# Fitting a nanobody to a nucleoside diphosphate kinase regulator

How do you grip a surface where small hydrophobic side chains lie among charged ones? Covering a valine is favorable, but covering its glutamate or arginine neighbor strips away water that needs replacing. That was the problem posed by a patch of strands and loops on the nucleoside diphosphate kinase regulator of an unclassified Brevundimonas.

Here is the target: MSPRPKIYIGAADHDRLSRLVGDMPGAGVAGLLQQELDRAVVEPEGRPARGAPLYRWLHYVDGRSETPRRIQIVMPQDADIDAGKVSILSHVGAGLIGLAEGRTIAWTDPSGAERRLTLVRIEEPEDG

And here is the starting nanobody: EVQLVESGGGLVQAGGSLRLSCVASGIIRPLKLGAWYRQPPGNERDWVATIVKSYGYIADSVKGRFTVSRDNAKNTLYLQMNSLEPEDTATYYCWDYGSQIWGQGTLVTVSS

Co-folded model of the target and the binder:
């Protein structure tokens, strides 16, 4: 099992994600997200993001895919797969949160297969 | 067995250019998803660029000065480095995401 890279999560995101998973069972995707939040480097507000934040457009590659996908990680109530908005309570969302550009996160899915995601771009914030 | 061999490093004056190459041998499919990293002296290895298919992604610190490309016929990944600065001094490594193999690295030294 490869070592997991450091992840970087802003304080506001860390707080709301911790509240989200605090009442959930410690298994499955929620368990994965709990583990990631426990090890995350929490960054102060107002800093440029070093890791993939919530509600930012991201580009990532899954395994050995030749085509990057463009998604935004959102809170579960804002999920909309057709619009590219992926719930934080998905393996993609929980895997990519806080990941730095160029880094790969790996985990073993419930079937025992290794899954790998590589983050290749955190887009600039959109105008407000 | 997959091996990655970087070349093109050397000593260059600030403002100069270098083109690094990474040739994959053994398996024909290496570098389908490939990357360049660099390790400045005494520092951690930093991501520089990733290429997948025809899509190139460049780290913000070198955006506008570096570009990444691939020649599928030669199974070669390139890093074009322009407007080099002393802070670009590092050992540059090629990485193949699929096989998870590093090259041995090529040293780039940028003198002021």
């Amino acid at each position: 099992m490869s070592p997991r890279p450091k992840i970087y999560i802003g304080a506001a995101d860390h707080d709301r994600l911790s509240r989200l998973v605090g009442d959930m069972p410690g298994a499955g995707v929620a368990g994965l997200l709990q583990q990631e939040l426990d090890r995350a480097v929490v960054e102060p507000e107002g800093r440029p993001a070093r890791g993939a934040p919530l509600y930012r457009w991201l580009h990532y590659v899954d395994g050995r895919s030749e085509t990057p996908r463009r998604i935004q990680i959102v809170m579960p109530q804002d999920a909309d797969i057709d619009a590219g908005k992926v719930s934080i309570l998905s393996h993609v969302g929980a895997g990519l949160i806080g990941l730095a550009e160029g880094r790969t996160i790996a985990w073993t899915d419930p079937s025992g297969a290794e899954r790998r995601l590589t983050l290749v771009r955190i887009e600039e914030p959109e105008d407000g | 067995e997959v091996q990655l061999v970087e070349s093109g490093g050397g000593l260059v004056q600030a403002g100069g250019s270098l083109r690094l190459s990474c040739v994959a041998s053994g398996i024909i499919r290496p570098l389908k998803l490939g990357a360049w990293y660099r390790q400045p002296p005494g520092n951690e290895r930093d991501w520089v660029a990733t290429i997948v298919k025809s899509y190139g992604y460049i780290a913000d610190s070198v955006k506008g000065r570096f570009t990444v490309s691939r020649d599928n016929a030669k199974n070669t990944l390139y890093l074009q480095m322009n407007s080099l600065e002393p802070e670009d001094t590092a050992t540059y490594y090629c990485w193949d995401y699929g096989s998870q193999i590093w090259g041995q690295g090529t040293l780039v030294t940028v003198s002021s």

Every structure and outcome here was computed, and none was measured. Residues are numbered sequentially along each chain, without an antibody numbering scheme.

At the start, the binder's CDR1 loop met target Val61 and Glu66, while CDR2 spread across Glu66, Pro68, His59, Val120 and Arg121. CDR3 reached target Gly102, Arg116 and Thr118, and the framework added contacts at Glu101 and Gly102. A script chose the edits, and we will compare each trial with the best design up to that point, the working design.

## Tyr97 to Leu

We begin in CDR3, where binder Tyr97 hydrogen-bonded to the backbone of target Gly102 and rested against Thr118. With leucine there, predicted affinity fell sharply, and the binder could not be placed reliably. Leucine has neither the ring nor the hydroxyl, so either loss might have been responsible.

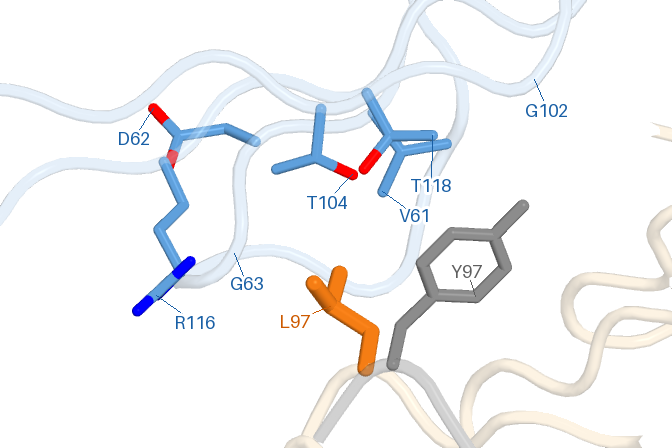
Tyr97 to Leu, with the old side chain gray, the new one orange, and target residues including Gly102 and Thr118 blue. Throughout, dashed lines are the polar contacts of just the one model drawn; the text counts only contacts that most of the models share.

## Gly34 to Ala

Binder Gly34, in CDR1, made no lasting contact with the target. The alanine variant was predicted to bind more tightly and became the working design. Alanine made no lasting contact either, so the contacts do not explain the gain. Its methyl group may have restrained the backbone or improved packing within the nanobody.

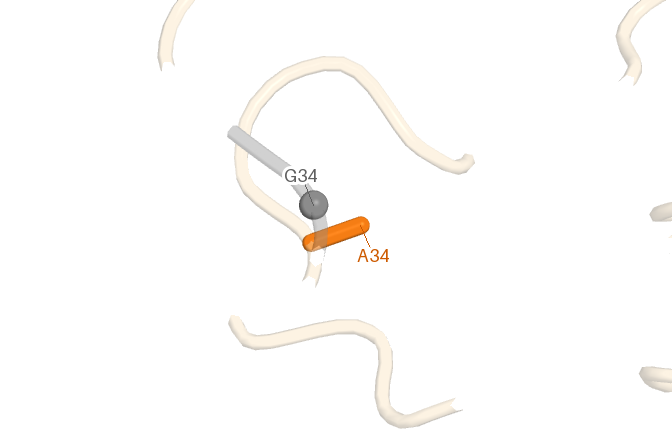
Gly34 to Ala, with no target residue near enough to draw.

## Tyr57 to Trp

In CDR2, binder Tyr57 lay against target His59, Pro68, Val120 and Arg121. Enlarging it to tryptophan brought a large predicted loss. No dependable binding arrangement emerged, perhaps because the fused rings fitted poorly among those neighbors.

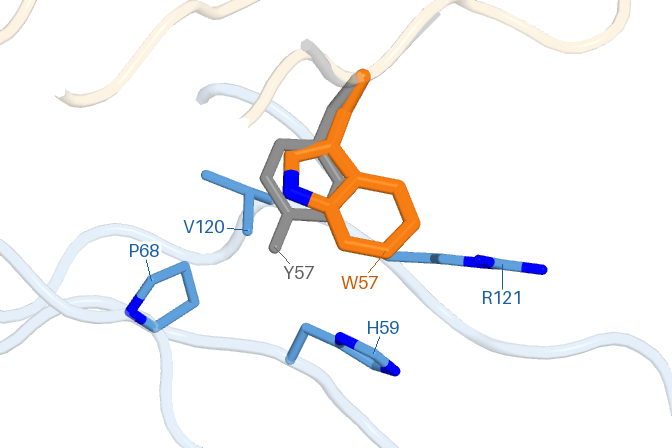
Tyr57 to Trp, laid onto the earlier pose beside target His59, Pro68, Val120 and Arg121.

## Tyr97 to Phe

This edit removed only the hydroxyl of binder Tyr97, the residue bonded to target Gly102 and touching Thr118. The variant came out far behind in the prediction, with no settled position on the target. In this version of the binder, it seems, the ring was insufficient without the hydrogen bond.

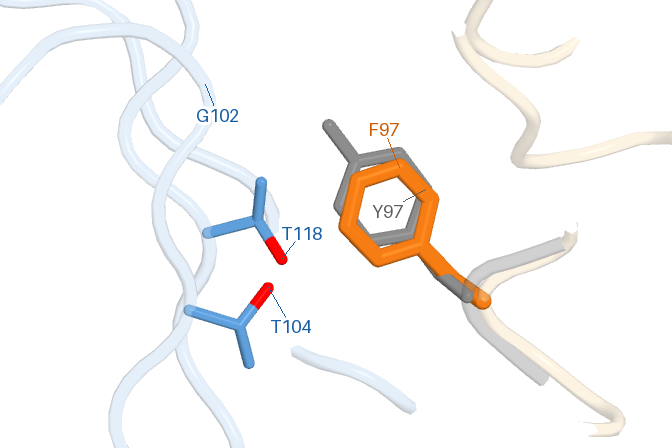
Tyr97 to Phe, near target Gly102, Thr104 and Thr118.

## Tyr57 to Val

Now consider a small, branched valine in place of binder Tyr57, whose ring spanned target His59, Pro68, Val120 and Arg121. Computed binding went down steeply, and the complex became uncertain. Valine is hydrophobic, but it probably lacked the reach to cover the same surface.

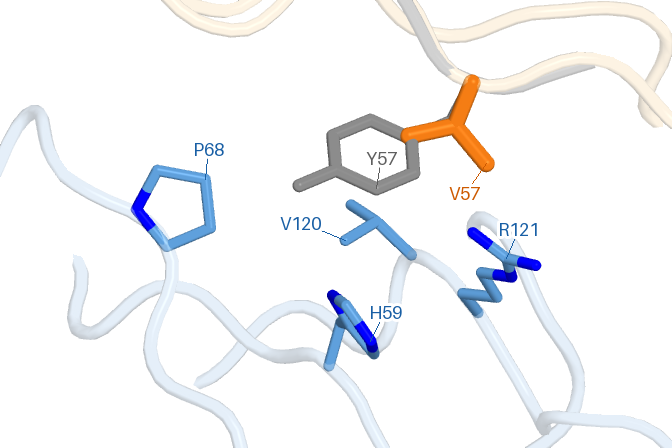
Tyr57 to Val, superimposed on the earlier pose with target His59, Pro68, Val120 and Arg121.

## Lys32 to Arg

Binder Lys32, in CDR1, touched target Glu66, although the salt bridge they had formed at the start was absent from the working design. With arginine, predicted affinity rose, and the edit was carried forward alongside Ala34.

Arg32 formed a salt bridge with target Glu66, and binder Lys53 gained a hydrogen bond to target Thr67. Since the charge stayed the same, geometry is the likely explanation: arginine reaches farther, and its flat guanidinium group pairs well with a carboxylate.

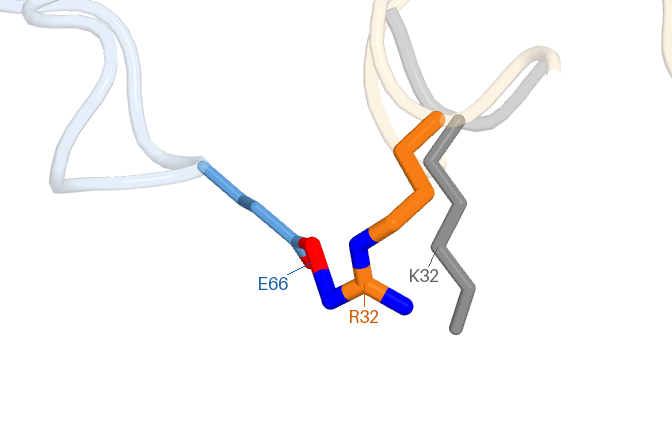
Lys32 to Arg, beside target Glu66.

## Pro30 to Gly and Tyr55 to Trp

This trial put glycine at binder Pro30, a CDR1 residue without a steady target contact, and tryptophan at CDR2 Tyr55, which leaned on target Pro68. Predicted affinity was essentially unchanged, and neither edit was kept.

Trp55 still met target Pro68, while binder Lys53 lost its hydrogen bond to target Thr67. The edits may each have been neutral, or their effects may have cancelled.

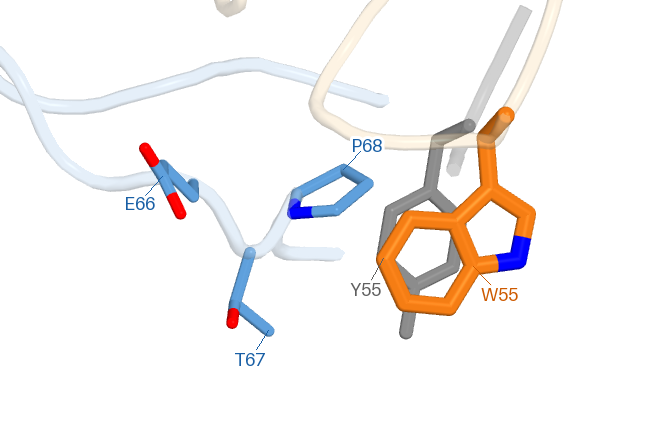
Tyr55 to Trp, near target Glu66, Thr67 and Pro68.

## Thr50 to Leu

Binder Thr50, in CDR2, sat against target Val120. With the more hydrophobic leucine, the design was predicted to bind far more weakly and had no well-defined placement. The space may have been too tight for a longer side chain, or threonine's hydroxyl may have supported the binder's own structure.

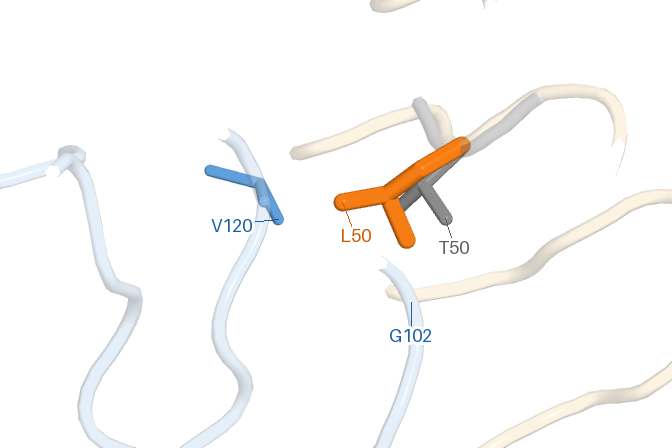
Thr50 to Leu, laid onto the earlier pose near target Gly102 and Val120.

## Tyr97 to Phe, with Arg32 present

Binder Tyr97 still hydrogen-bonded to target Gly102 and lay against both that residue and Thr118. Removing its hydroxyl again produced a large predicted loss and left the binding geometry unresolved. Apparently the Arg32 salt bridge could not make up for the missing bond.

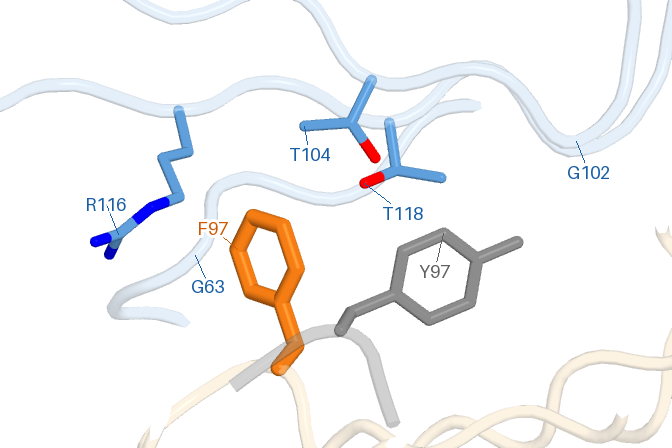
Tyr97 to Phe, among target residues including Gly102, Arg116 and Thr118.

## Tyr57 to Ile

Isoleucine, a carbon larger than valine, replaced binder Tyr57, which at this stage touched target Pro68, Val120 and Arg121. Predicted affinity fell a long way, and no convincing complex formed. A branched aliphatic group was presumably a poor substitute for tyrosine's long, flat shape and polar tip.

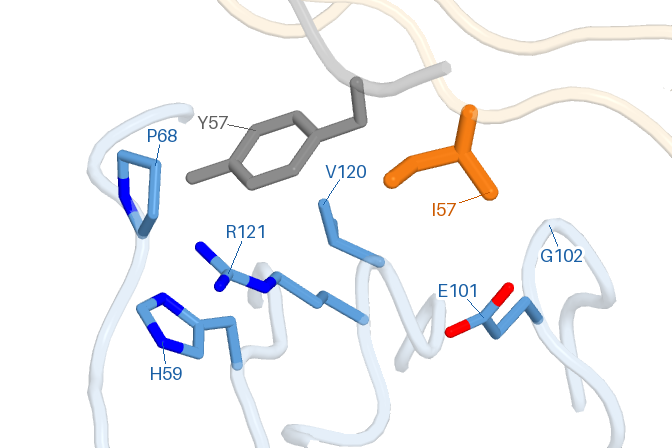
Tyr57 to Ile, with target residues including His59, Pro68, Val120 and Arg121.

## Arg32 to Tyr and Gln100 to Ser

Tyrosine replaced binder Arg32, the salt-bridge partner of target Glu66, while serine replaced CDR3 Gln100, which touched and hydrogen-bonded to target Arg116. The pair came out far behind in the prediction, and its contacts could not be assigned with confidence. Tyrosine lacks the charge and serine may have been too short, but we cannot divide the blame.

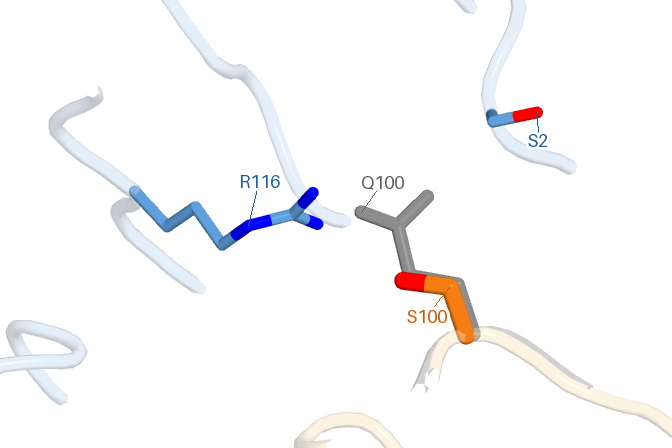
Gln100 to Ser, overlaid on the earlier pose with target Ser2 and Arg116.

## Tyr57 to Phe

What about keeping the ring of binder Tyr57, which lay on target Pro68, Val120 and Arg121, and deleting just the hydroxyl? Computed binding went down sharply.

Yet Phe57 kept those contacts and also touched target His59. Elsewhere, binder Asp60 came near the like-charged target Glu101, and binder Lys53 lost its bond to target Thr67. These shifts may have contributed, but they do not clearly explain so large a loss. The hydroxyl seemed to matter despite having no identified hydrogen bond to the target.

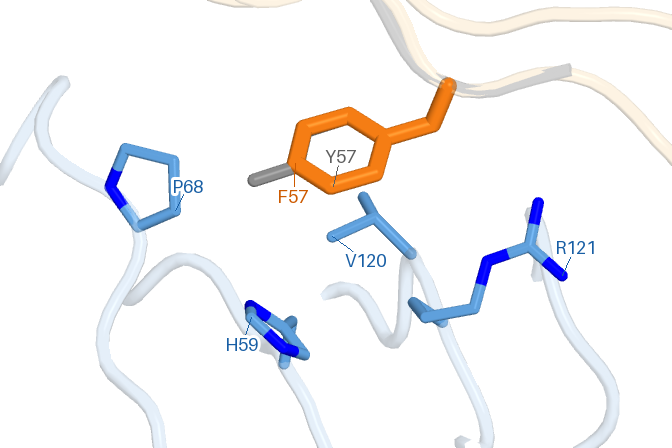
Tyr57 to Phe, beside target His59, Pro68, Val120 and Arg121.

## Leu33 to Ile and Lys53 to Glu

Binder Leu33, in CDR1 against target Val61, became isoleucine. CDR2 Lys53, which touched target Glu66 and bonded to Thr67, became glutamate. The result was a large predicted loss, with no trustworthy placement. Putting a negative charge beside target Glu66 is a plausible cause, although the altered branching at position 33 could also have hurt.

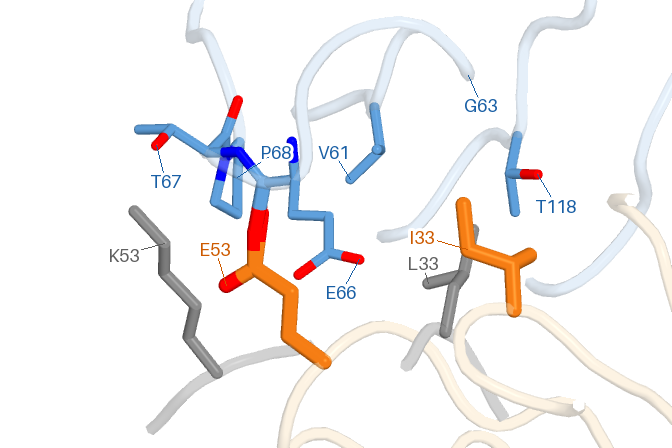
Leu33 to Ile and Lys53 to Glu, with target residues including Val61, Glu66 and Thr67.

## Leu33 to Asp

Here binder Leu33 changed alone, with aspartate taking its place next to target Val61. Predicted affinity fell steeply, and the binder found no consistent seat. A carboxylate there would probably have had to shed water against a nonpolar side chain, with the negative target Glu66 nearby.

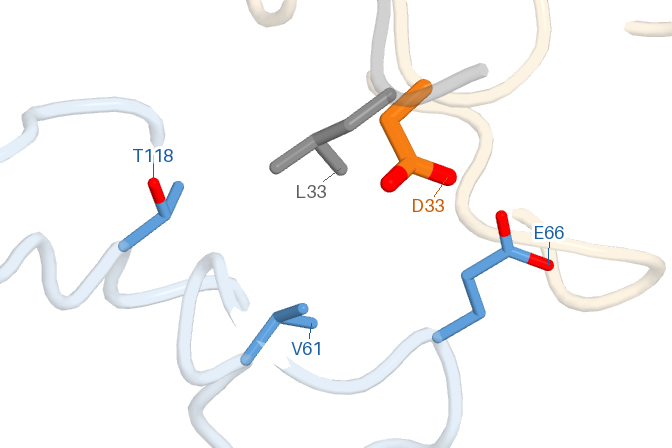
Leu33 to Asp, laid onto the earlier pose near target Val61, Glu66 and Thr118.

## Leu33 to Phe and Gly98 to Lys

Phenylalanine replaced binder Leu33 at target Val61, and lysine replaced CDR3 Gly98, which had no persistent target contact. This variant was predicted to bind more tightly, and both edits joined the working design.

Phe33 kept the contact with target Val61 and extended to Glu66 and Thr118. Lys98 only grazed target Glu66 and Arg116. The broader ring may have filled the interface better, but lysine also changed the loop's charge and backbone freedom, and neither edit was tested alone.

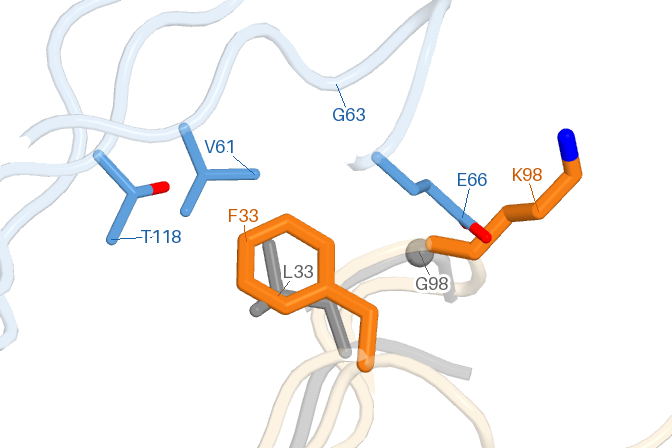
Leu33 to Phe and Gly98 to Lys, with target Val61, Gly63, Glu66 and Thr118.

## Tyr97 to Phe, with Phe33 and Lys98 present

In the new working design, binder Tyr97 retained its bond to target Gly102 and its contact with Thr118. This time, phenylalanine left computed binding about level. The working design kept tyrosine.

Phe97 rested on target Thr118 without the hydrogen bond. Binder Asp60 approached target Glu101, and binder Tyr57 lost touch with target Pro68. Perhaps Phe33 and Lys98 together supplied enough support to make the hydroxyl dispensable. Notice that the predicted cost of the same edit depended on the rest of the binder.

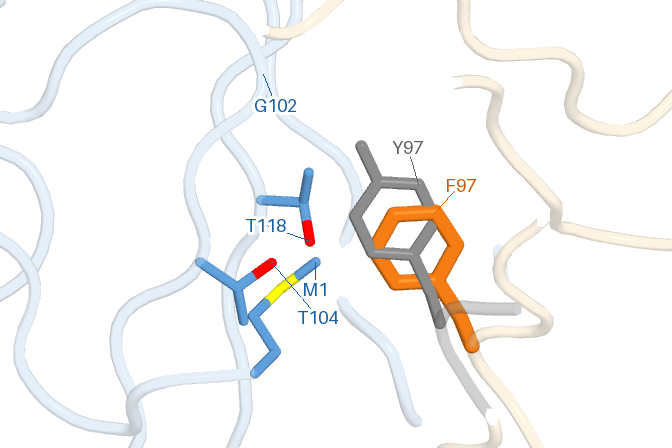
Tyr97 to Phe, near target Met1, Gly102, Thr104 and Thr118.

## Tyr57 to Ala

This edit cut binder Tyr57, lying across target His59, Pro68, Val120 and Arg121, back to a methyl group. The variant was predicted to bind much more weakly, and its orientation was uncertain. Alanine most likely left that patch uncovered.

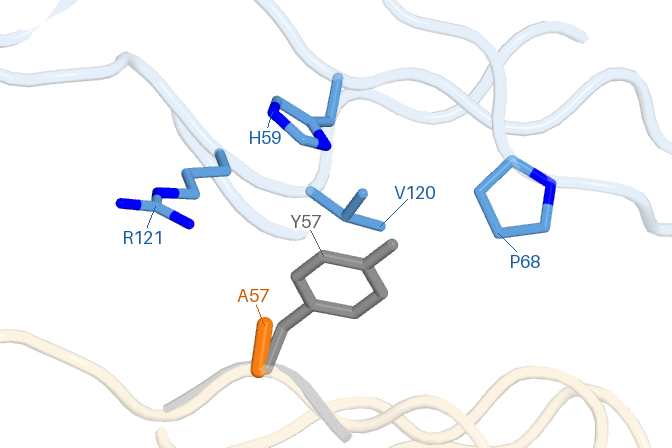
Tyr57 to Ala, superimposed on the earlier pose with target His59, Pro68, Val120 and Arg121.

## Tyr97 to Trp

Tryptophan replaced binder Tyr97, the partner of target Gly102 and Thr118. It came out far behind in the prediction and was dropped.

Trp97 lay against target Gly63 and Arg116 instead, while binder Phe33 gained target Gly63 and lost Glu66. Since phenylalanine had been tolerated in this background, the missing hydrogen bond alone is an unlikely explanation. The bulkier ring probably disturbed the local packing.

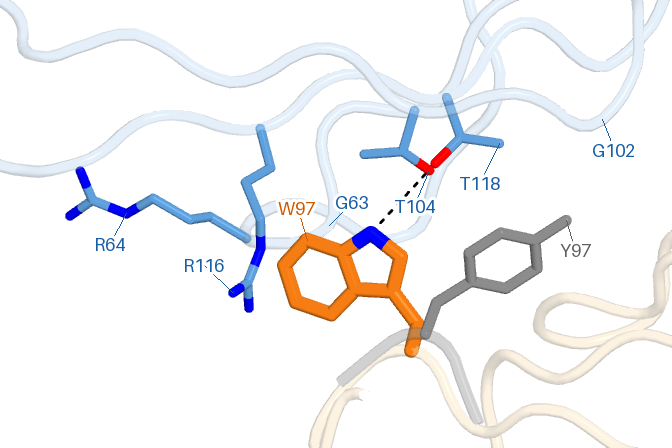
Tyr97 to Trp, among target residues including Gly63, Gly102, Arg116 and Thr118.

## The edits carried forward

The best design combined Gly34 to Ala, Lys32 to Arg, Leu33 to Phe and Gly98 to Lys. It was predicted to bind far more tightly than the starting nanobody, and its interface was modelled with confidence.

Here is its sequence: EVQLVESGGGLVQAGGSLRLSCVASGIIRPLRFAAWYRQPPGNERDWVATIVKSYGYIADSVKGRFTVSRDNAKNTLYLQMNSLEPEDTATYYCWDYKSQIWGQGTLVTVSS

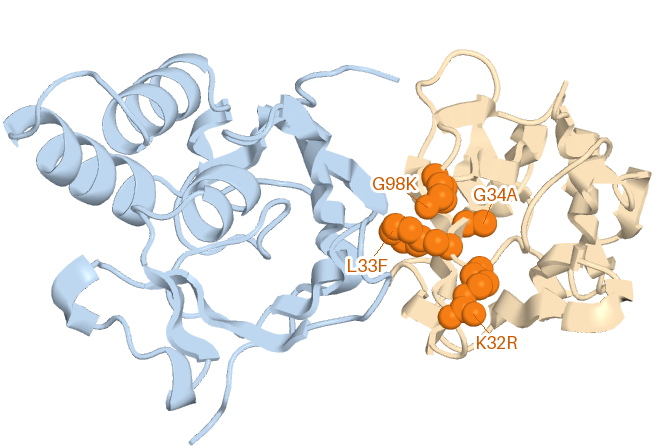
The whole final complex, with the target pale blue, the binder pale orange, and side chains that differ from the start as orange spheres.

So what does this target want from a binder? In CDR1, the predictions favored arginine at position 32 to pair with target Glu66, and alanine over glycine at 34. They also favored phenylalanine at 33, covering target Val61 and Thr118, when introduced together with lysine at 98.

In CDR2, they favored tyrosine at 57 over every replacement tried, lying across target His59, Pro68, Val120 and Arg121. In CDR3, position 97 was best served by a single aromatic ring on target Thr118. Tyrosine, with its bond to target Gly102, was the safer choice, as phenylalanine matched it only once Phe33 and Lys98 were present. Framework Tyr37 and Trp47 also met target Gly102, though neither was varied.

The predictions argued against leucine at binder position 50, aspartate at 33, and leucine or tryptophan at 97. More tentatively, because the evidence came from paired edits, they favored keeping binder Gln100 against target Arg116, and keeping lysine rather than an acid at binder position 53, beside target Glu66 and Thr67.